The binder covered a surface of TAN1, a tRNA(Ser,Leu) C12 N-acetylase from Xanthobacter, where a helix lay alongside an exposed strand, with a second helical stretch nearby. All structures and binding effects described here came from computation, not from measurement.

Target sequence, possibly a single domain: MSSREPAAHRDGSSPVRPHHSSYRLAVAAEPATNLLLRLLEPFVIHDVLPGRIDCRTDADTLTVTIEFAAEEAVAVRLGQRLGVMVGVRRVDLATAEETAQMRAA

Starting binder, a 123-residue nanobody: QVQLQESGGGLVQAGGSLRLSCAASGQTSSLKSVGWFRQAPGKEREFVALIILRSDSTYYADSVQGRFTISRDNAETTVYLQMNSLKPEDTAVYYCAAAKRPRAFTEDDYPYWGQGTQVTVSS

A model of the two together, with the target as the first chain:
Amino acid sequence: MSSREPAAHRDGSSPVRPHHSSYRLAVAAEPATNLLLRLLEPFVIHDVLPGRIDCRTDADTLTVTIEFAAEEAVAVRLGQRLGVMVGVRRVDLATAEETAQMRAA
Amino acid sequence: QVQLQESGGGLVQAGGSLRLSCAASGQTSSLKSVGWFRQAPGKEREFVALIILRSDSTYYADSVQGRFTISRDNAETTVYLQMNSLKPEDTAVYYCAAAKRPRAFTEDDYPYWGQGTQVTVSS
């Protein structure tokens, strides 16, 4: 830790770790050449590295699925930021578990 | 088929409070989330808040964070939006919307909509 606090040490306790879950962001957007770059900018800002990006273009829609791990607050912020971008039509965020449940239904 | 009905809109002075209600009926067992959107005159409809029906987790637009609270009645499929510290810029038609997905942040994500209820905040 580049700036660890000395007072955080204690008994057999480990350093505090954030609660990360696996998320899937699904985006439908206008097919513009700069859109994928714009979708990734918030990930850089929040220091979140996507584990998988799927991008598919048809006649009038760019569909992007981004899988990543993050704390819930960060994942929600990412979804909100993408949802207000010009050219983005739909954004939904689900955990890996929620995605599996929707597919099984 | 799901039907949504908003109520509780009205005229209120700046700094006041209102509580909106959204009653859901029909085939509600498939719903995963309920959200509130609003549309001011001449503006696009914008996301306000959402609640995940399974977990009661809530999420808010930055413009209302700390002032608005979304909640629901577990015994009935009624969702509430408590609006405190209202400002004239909160004046809009407020819409309840419901989705079969947990976290949906654009209006196009929502297949079911109410008719809207007017909220007017005077200075």

Residues are numbered sequentially along each chain, without an antibody numbering scheme. The binder's CDR3 loop ran along target strand residues R89 to A94, while CDR2 and the adjoining framework met the helix carrying target E72, V76, R77 and Q80. The starting design served as the first lead.

## Mutant 1: D108N

With D108N in CDR3, the binder was predicted to bind the target much more readily. The aspartate had rested against target R90. Asparagine kept that contact and added a hydrogen bond to the backbone of target R89, while binder F105 gained contact with target V91. An amide can donate a hydrogen bond where a carboxylate cannot, which probably suited the exposed strand. This mutant became the current lead.

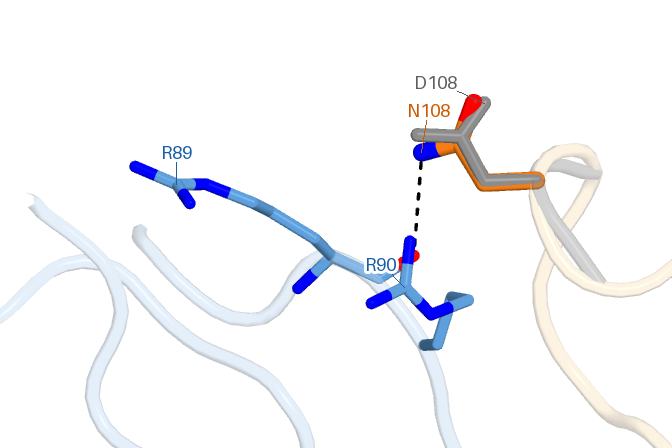
D108N beside target R89 and R90, with the old side chain gray, the new one orange and the target's residues blue. In every panel, a dashed line is a polar contact in that particular model; the text goes by what most predictions agree on, which may be fewer bonds.

## Mutant 2: P102F and A104G

When P102F and A104G were present, the binder's predicted hold tightened. Phenylalanine lay against target E98 and M102, as proline had, but gave up A94. Glycine only grazed target V91 and D92. An aromatic ring may suit the methionine, and glycine may ease the loop's turn, but neither edit was tested alone. Both were carried into the current lead.

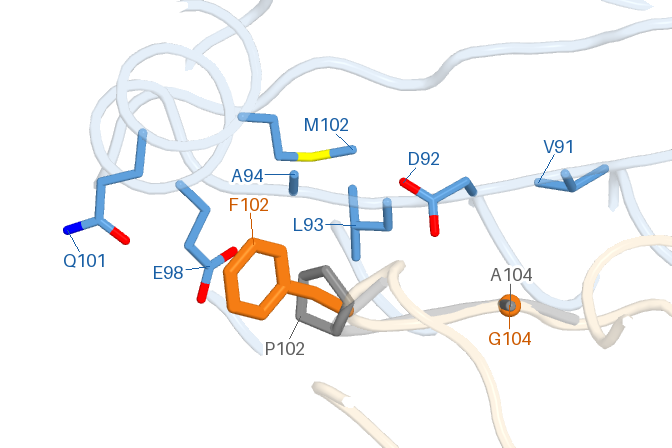
P102F and A104G with target V91, D92, A94, E98 and M102.

## Mutant 3: R54M and R103H

For R54M with R103H, the predicted call was much weaker binding. In the current lead, R54 in CDR2 hydrogen-bonded to target Q101, and R103 bonded to the backbone of target L93 and formed a salt bridge with E98. The mutant could not be placed reliably on the target. Methionine lacks arginine's donors and histidine is shorter and mostly neutral, so either edit could have been responsible. Neither was kept.

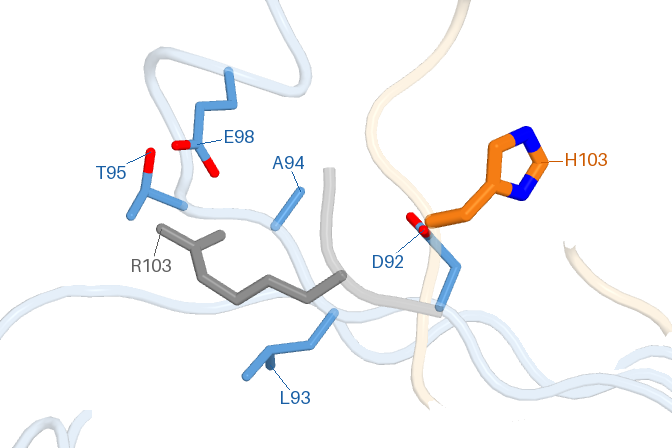
R103H near target D92, L93 and E98.

## Mutant 4: Y59R

Carrying Y59R, the binder was expected to bind far less readily. This CDR2 tyrosine had hydrogen-bonded to target E72 and laid its ring against E72 and V76. Arginine might in principle pair with the glutamate, but no dependable binding arrangement emerged. The site seemed to need a ring and hydroxyl together, and the lead kept its tyrosine.

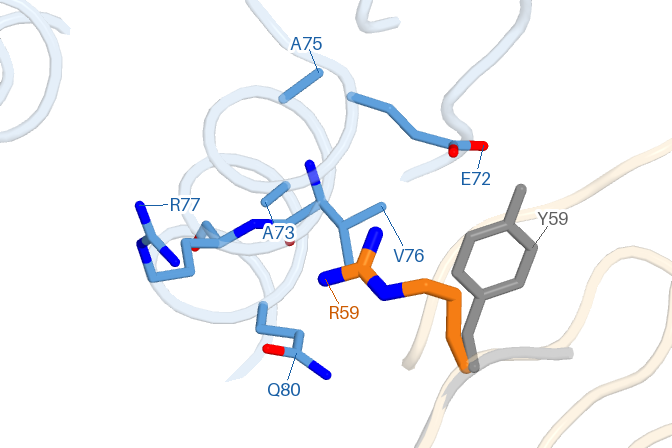
Y59R beside target E72, V76 and R77.

## Mutant 5: Y59F and D109S

With Y59F and D109S in place, the modelled hold loosened sharply. Phenylalanine touched target E72, A73 and V76 but had no hydroxyl to bond with E72. In CDR3, serine kept the aspartate's hydrogen bond to the target V91 backbone and added one to D92, though it no longer nestled against R90 and V91.

Elsewhere, binder K32 gained a salt bridge to target E98, binder F102 shifted from E98 to D92, and binder R54 lost its bond to Q101. The missing hydroxyl was a plausible cause of the decline, but the pair did not isolate it. The lead was unchanged.

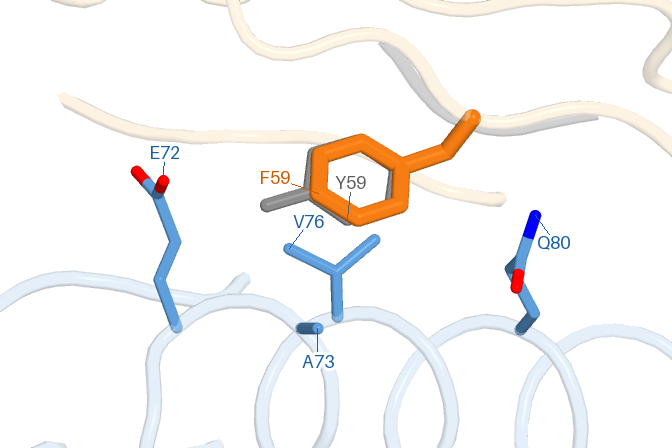
Y59F with target E72, A73 and V76.

## Mutant 6: F102A and F105Y

The prediction for F102A with F105Y was a large loss of binding. Binder F105 had sat between helix and strand, against target V76, G79, Q80, V91 and L93. The mutant's position on the target was uncertain. An added hydroxyl may have fitted poorly in that largely nonpolar hollow, or alanine may have left target M102 uncovered. Both edits were dropped.

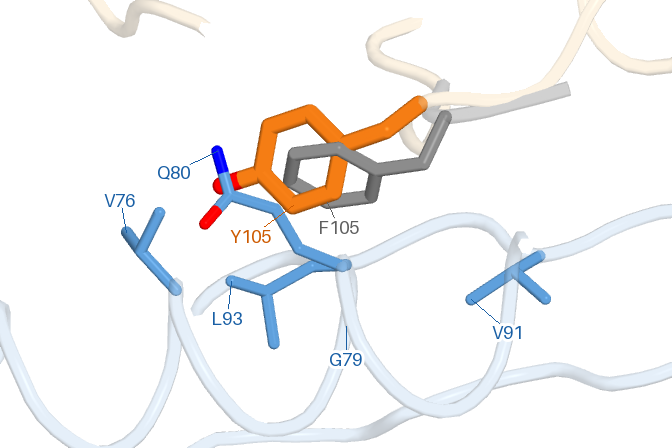
F105Y among target V76, G79, Q80, V91 and L93.

## Mutant 7: Y59H and R101S

Given Y59H and R101S, the binder was predicted to engage the target much less readily, and no trustworthy complex was obtained. Histidine may have been too short to reproduce the tyrosine's bond to target E72. Serine removed the long CDR3 side chain that had lain against target D92 and M102. This mutant could not separate the two effects, and the lead stayed as it was.

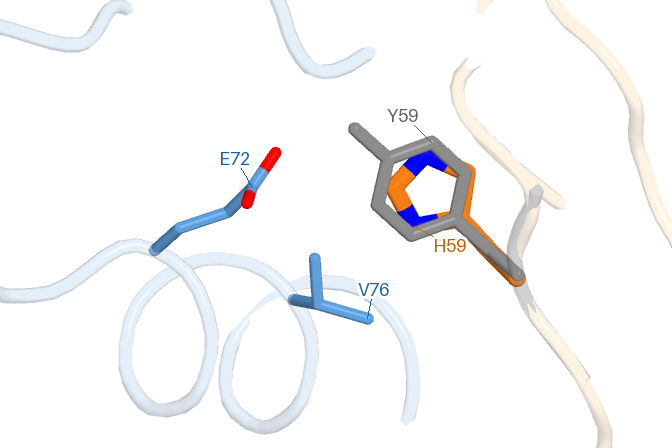
Y59H next to target E72 and V76.

## Mutant 8: G104L and F105L

When G104L and F105L were combined, the computed hold was far looser, with no well-defined placement. Glycine had only skimmed target V91 and D92, so a leucine there may have crowded the strand or strained the loop. The second leucine stayed hydrophobic but lacked the broad ring that had spanned target V76 to L93. Neither edit was retained.

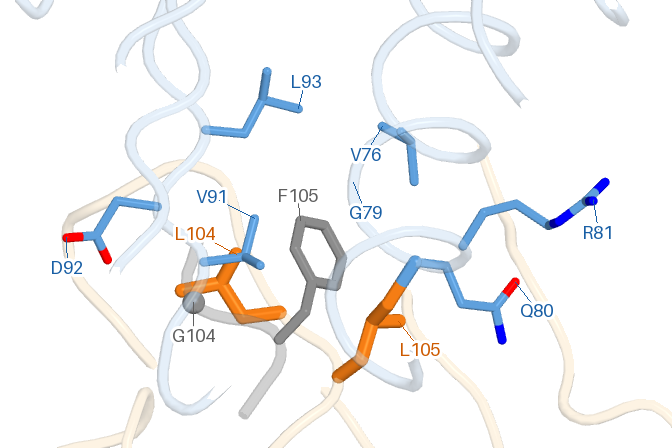
G104L and F105L with target V76, Q80, V91, D92 and L93.

## Mutant 9: F102I and N108Q

F102I with N108Q drew a prediction of greatly reduced binding. Isoleucine put a branched side chain where the ring had met target E98 and M102. Glutamine lengthened the amide that had bonded to the target R89 backbone, possibly overshooting it. The modelled complex was too uncertain to show which mattered, and the lead stood.

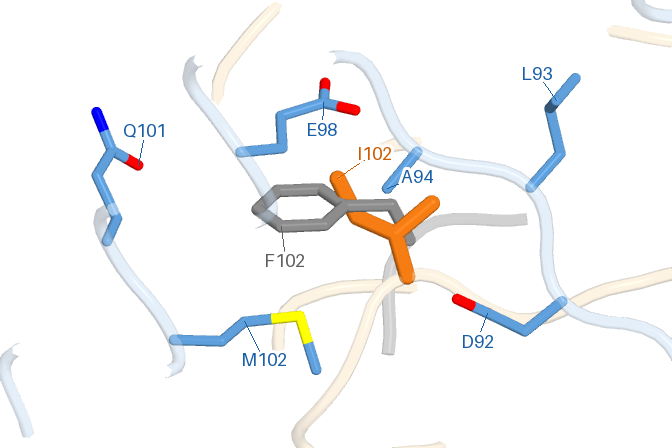
F102I near target A94, E98 and M102.

## Mutant 10: K100I and R101Y

With K100I and R101Y, the binder was expected to bind much less readily, and it found no convincing position. Binder K100 had made no steady target contact, so any effect there may have come through the shape of CDR3. Tyrosine placed a rigid ring where flexible arginine had met target D92 and M102. The pair was discarded.

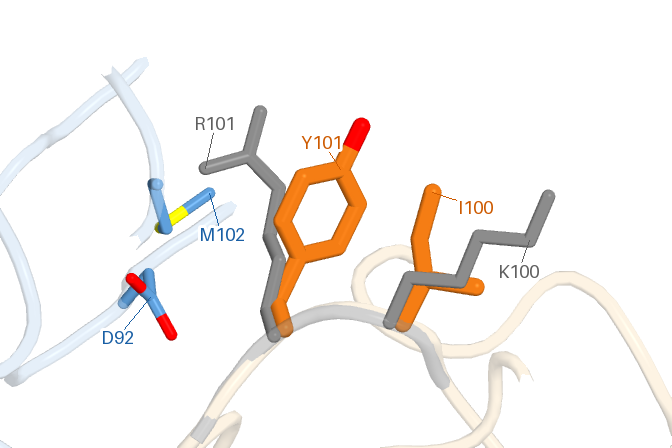
K100I and R101Y with target D92 and M102.

## Mutant 11: F105N

Once F105N was present, the predicted hold slackened greatly, and the binder could not be located with confidence. Phenylalanine had filled the space among target V76, G79, Q80, V91 and L93, while its backbone paired with that of V91. A small polar amide would be a poor filler there. This single edit pointed to F105 as an anchor, and the lead kept it.

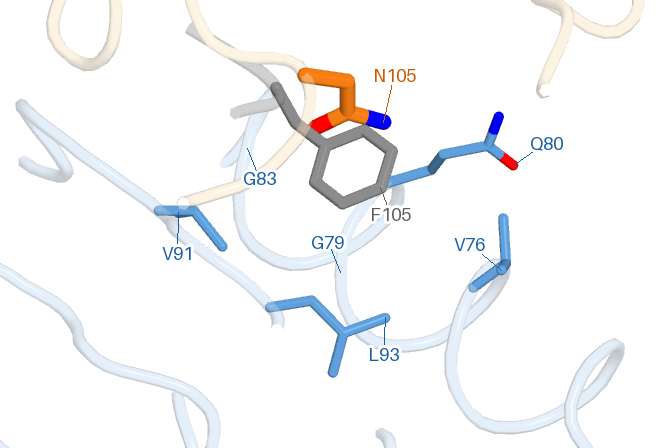
F105N amid target V76, G79, Q80, V91 and L93.

## Mutant 12: K32N and R101Y

The predicted call on K32N with R101Y was much poorer binding, again without a reliable complex. K32, in CDR1, had no persistent target contact in the current lead. R101Y had now fared badly in two pairings, suggesting that a ring beside target D92 and M102 was unwelcome, although both partner edits also removed a lysine. The lead did not change.

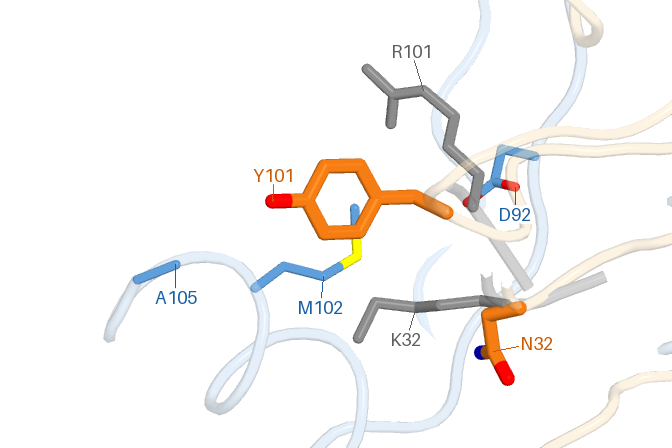
K32N and R101Y, shown with target D92 and M102.

## Mutant 13: R101S and D109S

Bearing R101S and D109S, the binder was predicted to bind far more readily. S101 only brushed target D92 and M102, where arginine had made firm contact. S109 kept the hydrogen bond to the target V91 backbone and added one to D92, plausibly a better neighbor for that carboxylate than another acid. Binder T106 moved its hydrogen bond from the target R89 backbone to that of V91, and binder N108 lost its packing against R90.

Each edit had earlier fared badly alongside a change at Y59. That cast suspicion on the loss of the tyrosine, though the two serines may also have needed each other. This mutant became the current lead.

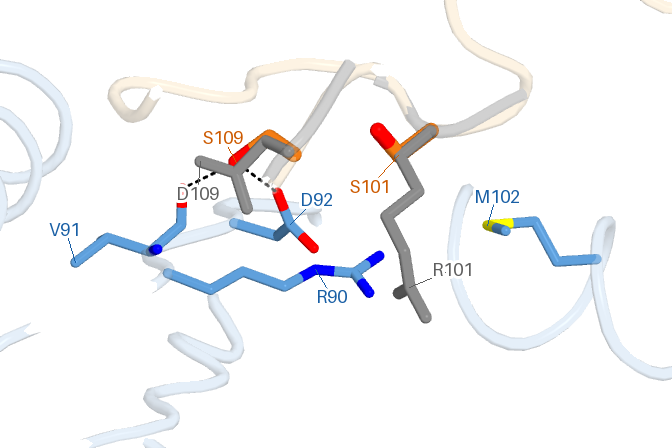
R101S and D109S with target R90, V91, D92 and M102.

## Mutant 14: R103Y

With R103Y present, the modelled hold loosened markedly. Tyrosine kept the backbone pairing and side-chain contact with target L93, touched V76 and hydrogen-bonded to E72. However, it lost arginine's salt bridge to target E98 and its side-chain bond to the L93 backbone. The new contacts apparently could not make up for those, and the edit was not kept.

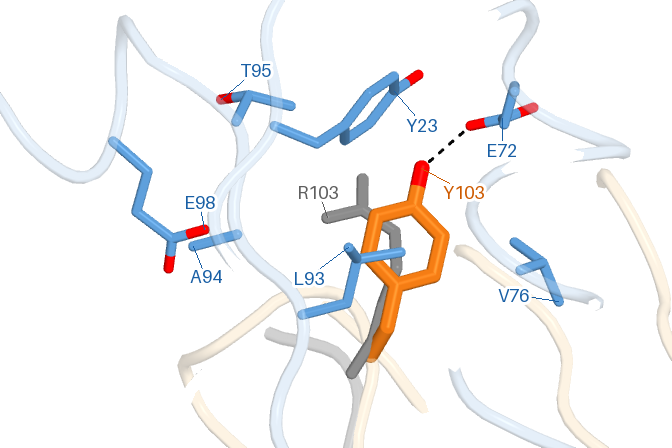
R103Y with target E72, V76, L93 and E98.

## Mutant 15: S101T

For S101T, the predicted call was essentially no change in binding. Like serine, threonine made only glancing contact with target D92 and M102, and it also grazed R90. The extra methyl group seemed to be tolerated without contributing much, so the current lead kept serine.

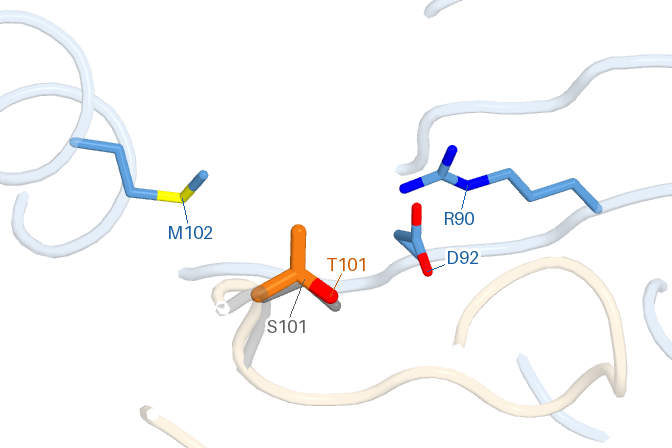
S101T near target R90, D92 and M102.

## Mutant 16: R54F and S101D

With R54F and S101D, the binder was computed to bind much less readily. Phenylalanine lost the hydrogen bond to target Q101 and scarcely reached E98. Aspartate gained a salt bridge to target R90 and contact with M102, but brought a negative charge close to D92. The lost bond, the repulsion or both may have outweighed the gains. The lead was unaltered.

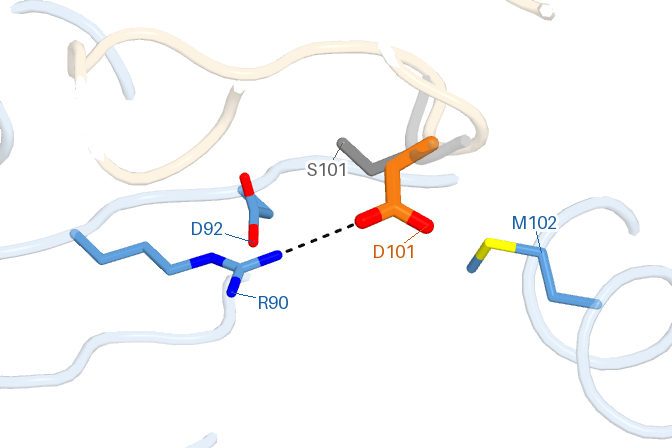
S101D beside target R90, D92 and M102.

## Mutant 17: R103K

When R103K was present, the predicted hold loosened, though less than with tyrosine. Lysine preserved the salt bridge to target E98, the contact with L93 and the backbone pairing. It lost the side-chain hydrogen bond to the L93 backbone. Arginine's forked guanidinium could apparently serve both partners at once, so charge alone seemed insufficient. Arginine stayed.

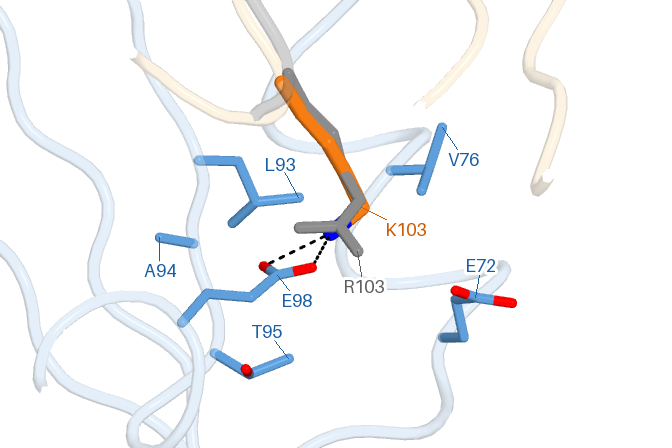
R103K with target L93, A94 and E98.

## What the predictions favored

The best design was mutant 13, which carried R101S, P102F, A104G, D108N and D109S. It was predicted to bind far better than the starting design, with a confidently modelled interface.

Final sequence: QVQLQESGGGLVQAGGSLRLSCAASGQTSSLKSVGWFRQAPGKEREFVALIILRSDSTYYADSVQGRFTISRDNAETTVYLQMNSLKPEDTAVYYCAAAKSFRGFTENSYPYWGQGTQVTVSS

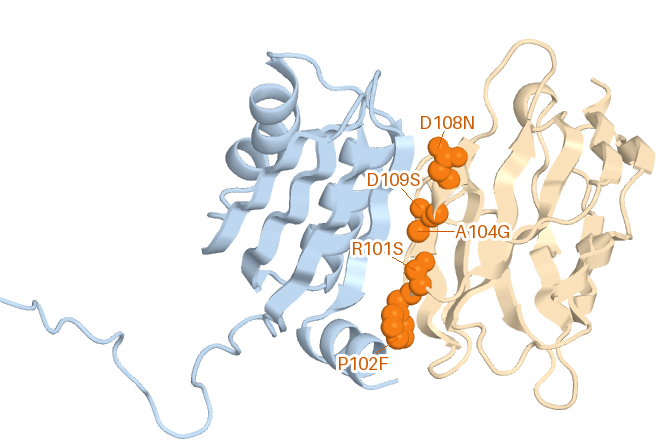
The whole final complex, with the target pale blue, the binder pale orange and the side chains that differ from the start as orange spheres.

The predictions favored a CDR3 that followed the target strand, pairing backbones at binder 103 and 105. They favored phenylalanine at 105 for the hollow between helix and strand, and arginine at 103 to reach both the target L93 backbone and E98. Short, neutral hydrogen-bonding residues suited the strand, namely T106, N108 and S109. Serine or threonine served at 101, while F102, against target E98 and M102, was supported only together with G104.

Outside CDR3, the favored design kept Y59 against target E72 and V76, and R54 bonded to target Q101. Its framework contacts, from the Y60 backbone to target Q80 and from D62 to target R77, were never varied.

The clearest things to avoid were a small polar residue at 105, arginine in place of Y59, lysine or tyrosine in place of R103, and aspartate at 108. On the weaker evidence of paired edits, the predictions also disfavored other replacements of Y59, F102, F105 or R54, bulk at 104, a ring at 101, and acidic side chains near target D92.